Scientist: The target is a DUF4258 domain-containing protein from Corynebacterium.

Target sequence: MAEQGIGPDNSVNYIAKGNPSRPPNYVAGITPHAQKRMAERGVSREQVIDAVAAPDRYLWSSENNTWNVARGNLRIAINNNAWVVTVIKLR

Starting minibinder: MSLEELREAVKRIAKKQEEIAVDLLEAAEAEARANGDAKLESAVWSWYMRIDRRLDRMEDRIERLIRRLRRREQ

All structures and outcomes here are computed, and none has been verified experimentally.

What does E18Y do in the binder's first helix?

Colleague: Predicted affinity increases, and this mutant becomes the current lead. The glutamate forms a salt bridge with target R41 but sits near the like charge of target E40. Tyrosine hydrogen-bonds to R41, packs against R41 and I88, and bonds to the target backbone at K89. Trading repulsion for packing probably helps, although the whole binder also shifts.

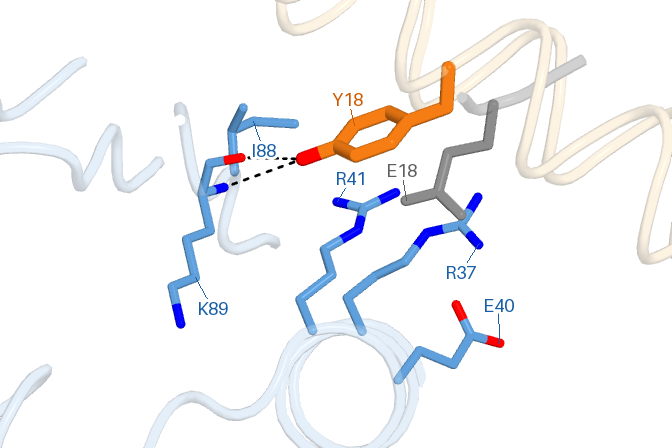
E18Y beside target E40, R41, I88 and K89, with the old side chain gray, the new one orange and target residues blue. The close-ups each come from a single predicted structure, whose polar contacts are dashed; the text follows the consensus of the predictions, so the two can differ.

Scientist: What about A38V/K39L/E59W in the second helix?

Colleague: It comes out far behind in the prediction. Positions 38 and 39 make no lasting target contact before or after. Binder E59 pairs with target K36 and R37, whereas tryptophan only grazes K36. Losing those salt bridges is a plausible cause, though the three substitutions are not separated.

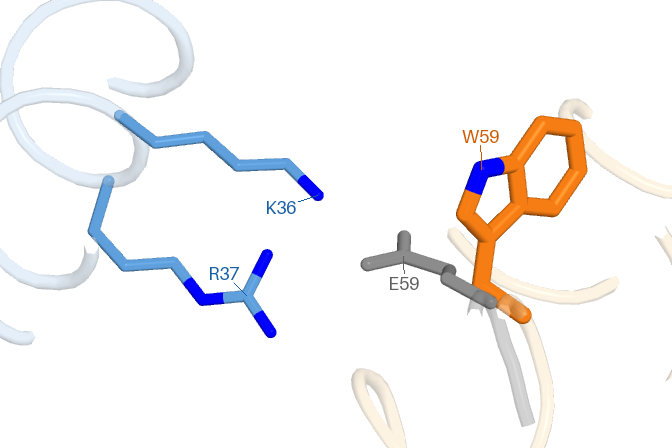
E59W with target K36 and R37.

Scientist: And V22L/A38P?

Colleague: The predicted effect is neutral, so the lead stays. Leucine packs against target I88 and L90, which valine only brushes, and proline makes no steady contact. Binder Y18 meanwhile loses its hold on target I88 and K89, perhaps cancelling the gain.

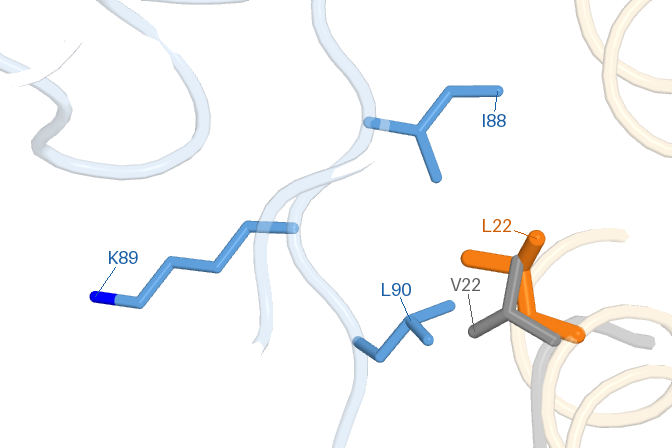
V22L near target I88, K89 and L90.

Scientist: How does Y18W/D52Y/R53F fare?

Colleague: It is expected to reduce affinity sharply. No reliable pose emerges, so the new contacts are unknown. In the lead, binder D52 forms salt bridges with target R37 and R41 and hydrogen bonds with H33 and T86, while binder R53 engages target E63 and N64. Aromatic rings cannot replace those charge pairs, but the change at 18 may also contribute.

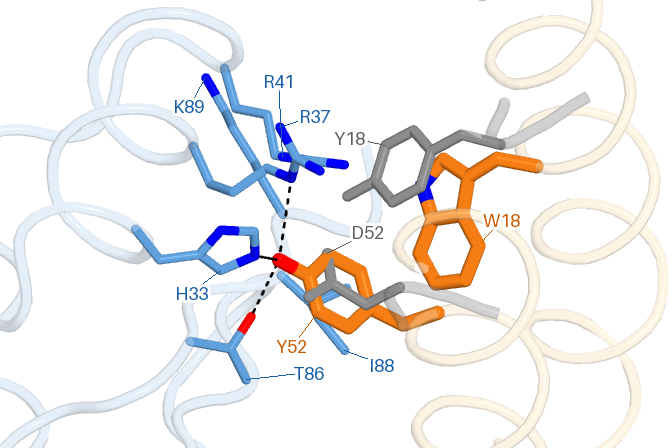
D52Y and Y18W with target H33, R37, R41, T86, I88 and K89.

Scientist: What happens with R33Y/E41R?

Colleague: Predicted affinity decreases. Tyrosine removes a like-charge pairing with target R57, hydrogen-bonds to it and packs against it and target D9. However, binder E41 gives up its salt bridge to R57, and the new arginine finds no partner. Binder W45 also loses packing on target R57 and Y58. Those losses may outweigh the tyrosine's contacts.

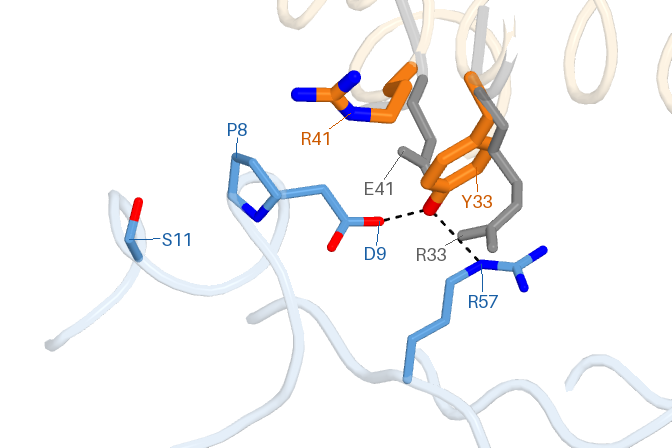
R33Y and E41R with target D9 and R57.

Scientist: What does D52N do on its own?

Colleague: The predicted effect is negative. Asparagine keeps a hydrogen bond to target R41 and packing on I88, but loses the salt bridges to R37 and R41 and the bonds to H33 and T86. Since the side chain hardly changes size, this suggests that negative charge matters beside those arginines.

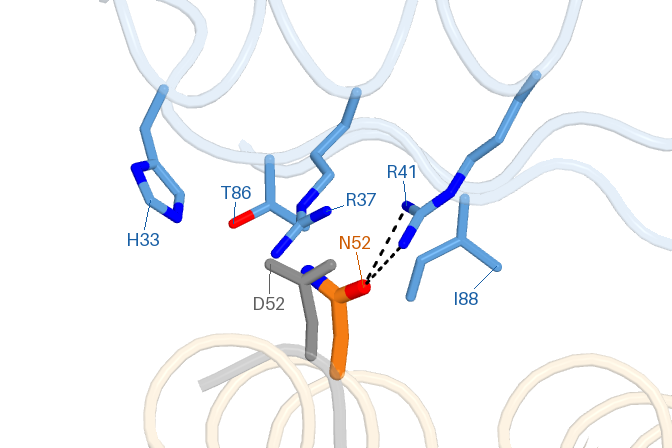
D52N among target H33, R37, R41, T86 and I88.

Scientist: And S46N/D52E?

Colleague: This pair comes out ahead in the prediction and joins E18Y in the lead. Serine only skims target E63, while asparagine hydrogen-bonds to target S61. Glutamate preserves the salt bridges to target R37 and R41 and the packing on T86 and I88, though not aspartate's hydrogen bonds. Binder M49 also settles against target N64 and T86. Either substitution could supply the benefit.

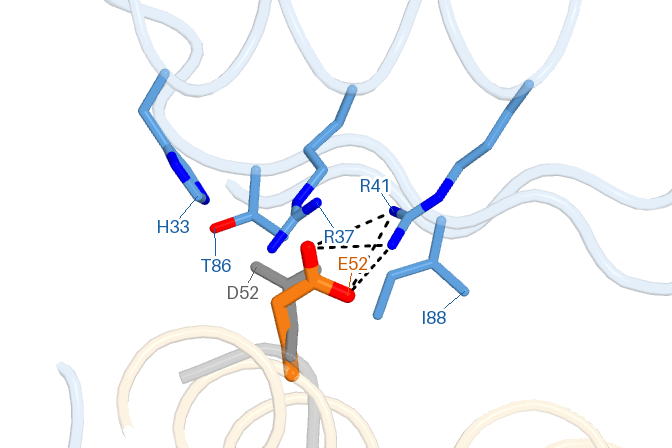
D52E with target H33, R37, R41, T86 and I88.

Scientist: Where does R33W/E52Q land?

Colleague: Predicted affinity decreases substantially. Tryptophan packs against target R57, as the arginine does, without the repulsion. Glutamine still touches target R37 and hydrogen-bonds to R41, but both salt bridges disappear. That echoes D52N, although the tryptophan may share responsibility.

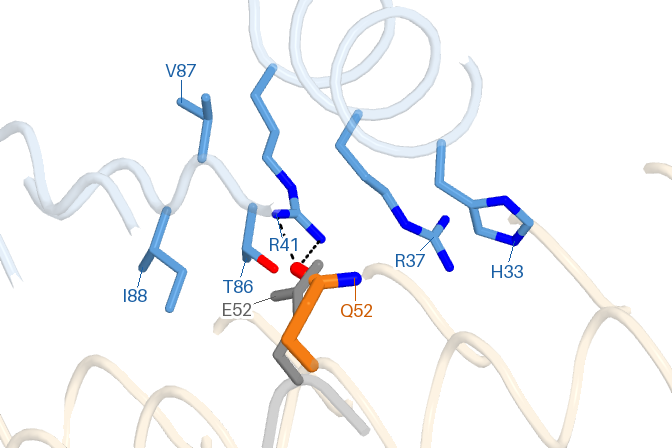
E52Q beside target R37, R41, T86 and I88.

Scientist: What comes of A14R/A38N?

Colleague: It is expected to enhance affinity, and both substitutions carry forward. Neither alanine has a steady target contact. Now R14 lies against target R37, despite their like charges, and N38 against target L59. The binder shifts, restoring Y18's contacts with target I88 and K89 and moving binder R33 off target R57. The benefit may come from this overall fit.

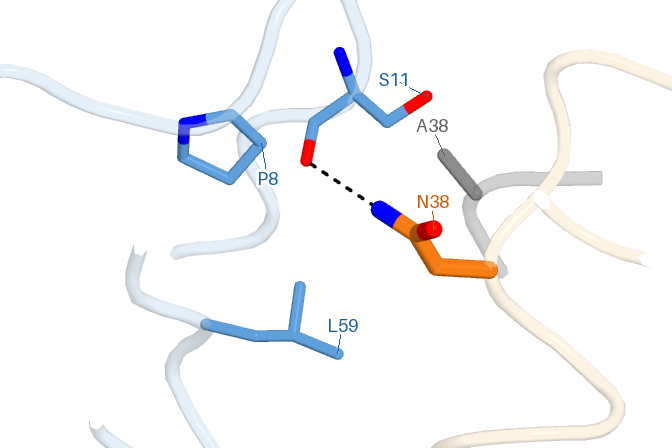
A38N near target P8, S11 and L59, with the old binder overlaid on the new pose.

Scientist: What about E29V/E52V?

Colleague: The predicted effect is strongly negative, and the binder has no dependable placement. In the lead, binder E29 forms salt bridges with target R57 and R75, which valine cannot do. Binder E52 merely packs against target H33 in that shifted pose, so lost salt bridges at 52 cannot be assumed to explain the drop.

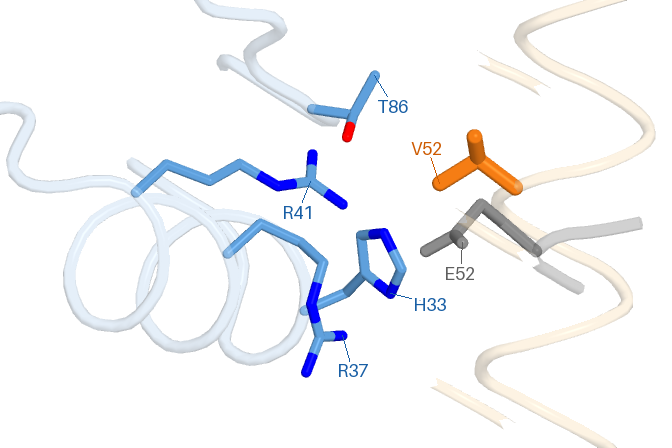
E52V near target H33, R37, R41 and T86, with the mutant overlaid on the earlier design's pose.

Scientist: How about Q17V/Y48F/D56N?

Colleague: Predicted affinity increases, making this the current lead. Position 17 has no steady contact either way. Phenylalanine keeps the packing on target I88 while shedding tyrosine's hydrogen bond to R41. N56 trades a salt bridge with target R37 for a hydrogen bond, and both bonds to and packs against H33. Binder E52 regains its salt bridge with target R41 and bonds to T86. That rearrangement may help, but no single substitution can be credited.

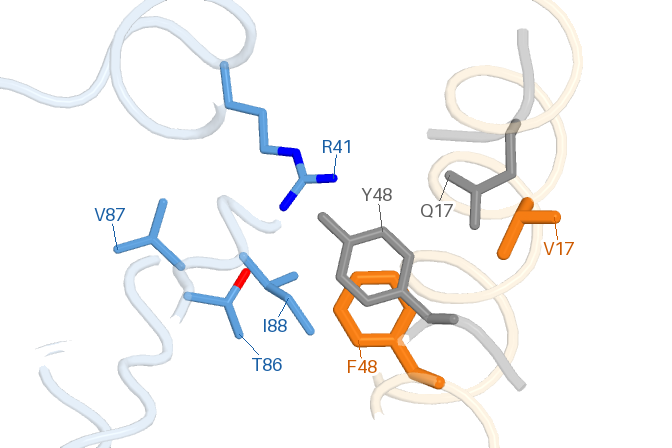
Y48F and Q17V with target R41, T86, V87 and I88.

Scientist: And R14F/E26R?

Colleague: This mutant falls behind in the prediction. Phenylalanine loses the contact with target R37. R26 still packs on target L90 and bonds to the backbone of R91, but cannot form glutamate's salt bridge, which binder E19 now makes instead. Binder L25 also loses packing on target R75 and I88, so the cost may be spread across the first helix.

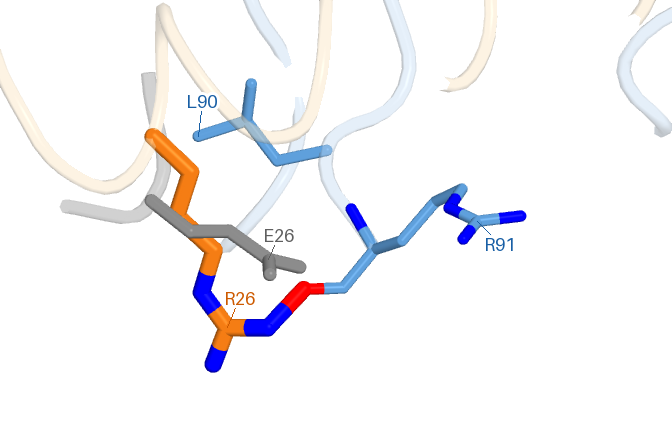
E26R beside target L90 and R91.

Scientist: What does V22I/M49I/E52M give?

Colleague: A large decrease in predicted affinity. I22 keeps packing on target L90 and adds R91. Binder M49 reaches target N64, A77 and T86, but the shorter, branched isoleucine touches only N64. Methionine at 52 loses the glutamate's contacts with target R37, R41 and T86. Both second-helix changes are plausible contributors.

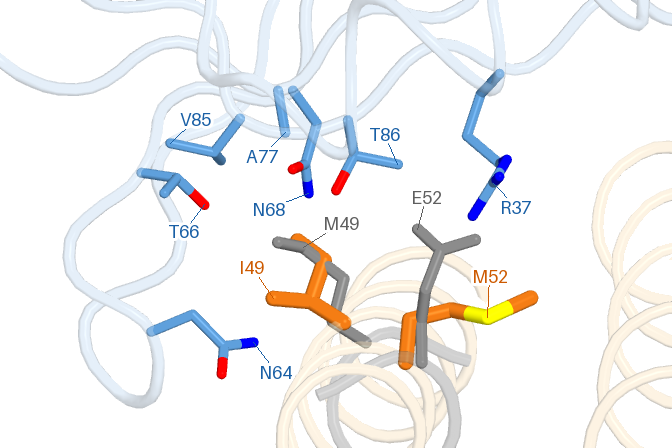
M49I and E52M with target R37, N64, A77 and T86.

Scientist: What about E26Q alone?

Colleague: Predicted affinity is essentially unchanged, and the lead remains. Glutamine keeps the packing on target L90 and the hydrogen bond to the R91 backbone, losing only the salt bridge. That charge pair appears dispensable, unlike the charge removed by D52N.

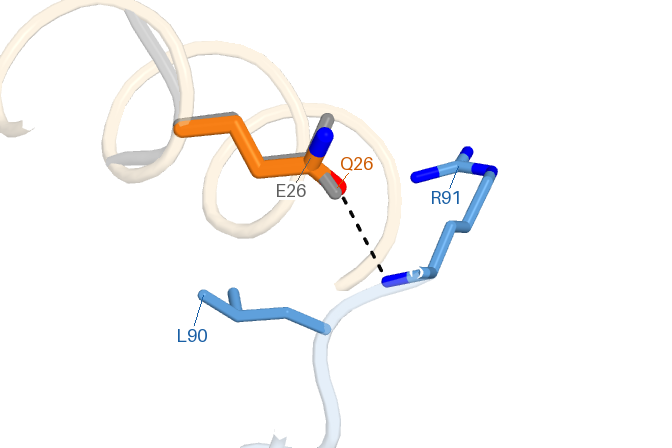
E26Q next to target L90 and R91.

Scientist: And E26I/E41L?

Colleague: It comes out level in the prediction and is not kept. Isoleucine retains packing on target L90 without either polar link to R91. Leucine loses the salt bridge to target R57 and hardly meets L59. Those polar contacts seem optional here, so the earlier R33Y/E41R setback may involve more than a missing salt bridge, perhaps the added positive charge.

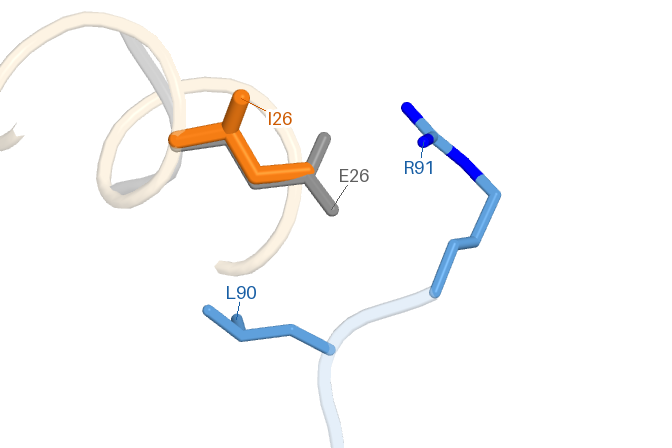
E26I with target L90 and R91.

Scientist: How does V22W/N46W do?

Colleague: It is expected to reduce affinity greatly. W22 reaches target R41, L90, R91 and the K89 backbone, but binder Y18 and L25 lose their packing on target I88, suggesting crowding. W46 still lies against target E63, yet forfeits asparagine's hydrogen bonds to S61, E63 and N64. Either tryptophan could be responsible.

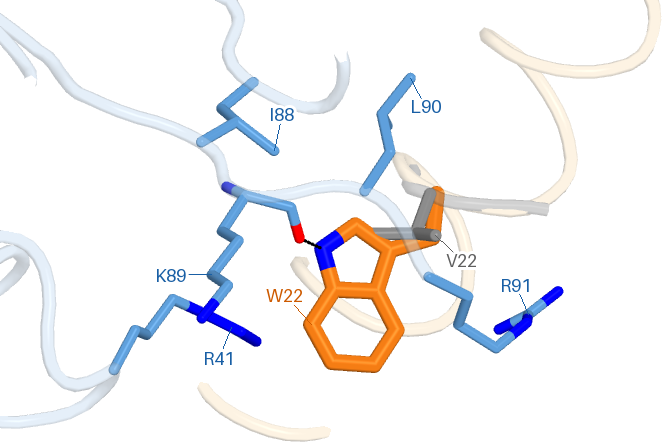
V22W among target R41, I88, K89, L90 and R91.

Scientist: What happens with E26A/R50E/E59H?

Colleague: The predicted effect is heavily negative. Alanine scarcely reaches target L90, and reversing the charge at 50 breaks the salt bridge to target E63. Histidine loses E59's contacts with target H33, K36 and R37, and binder N56 loses its bond to R37. Both mutants that replace E59 fare poorly, though neither isolates it.

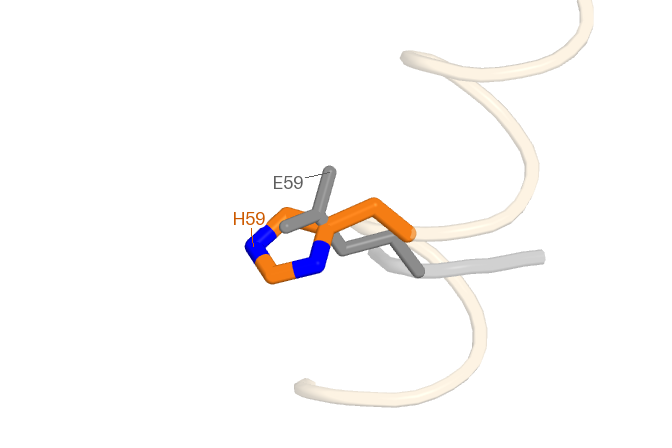
E59H, with the old binder overlaid on the new pose and no target residue near enough to draw.

Scientist: Which design is best overall?

Colleague: The lead carrying A14R/Q17V/E18Y/A38N/S46N/Y48F/D52E/D56N. It comes out far ahead of the starting design in the prediction, with a confidently modelled interface.

Its sequence: MSLEELREAVKRIRKKVYEIAVDLLEAAEAEARANGDNKLESAVWNWFMRIERRLNRMEDRIERLIRRLRRREQ

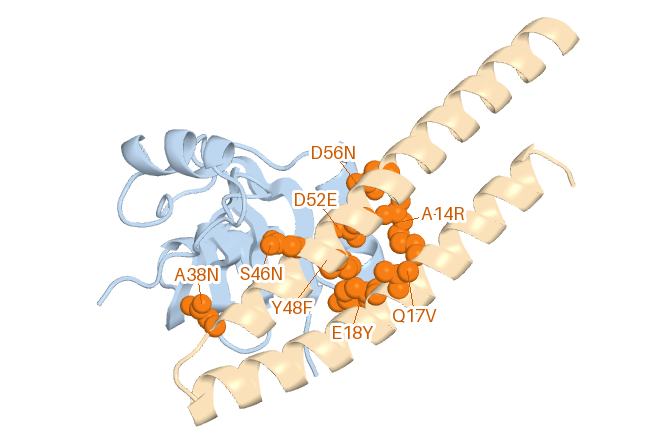
The final complex, with the target pale blue, the binder pale orange and side chains that differ from the start as orange spheres.

Scientist: So what does this target want from a binder?

Colleague: The predictions favor acidic side chains facing the target helix that bears K36, R37 and R41. The clearest evidence is at binder position 52, with support from combined substitutions at 59. Neutral N56 fits between them, bonding to target H33 and R37.

They also favor nonpolar packing around target A77, T86, I88 and L90. Tyrosine at binder position 18 has direct support, while V22, L25, W45, F48 and M49 cover that surface in the best model. Around it, binder E29 pairs with target R57 and R75, N46 hydrogen-bonds to target S61, E63 and N64, and R50 pairs with E63. Positions 26 and 41 appear more forgiving, tolerating glutamine at 26, or isoleucine there with leucine at 41.

The predictions argue against removing the charge at 52. More tentatively, because these changes come in combinations, they disfavor losing the acids at 29 and 59, placing arginine at 26 or 41, shortening M49, or putting tryptophan at 22 and 46.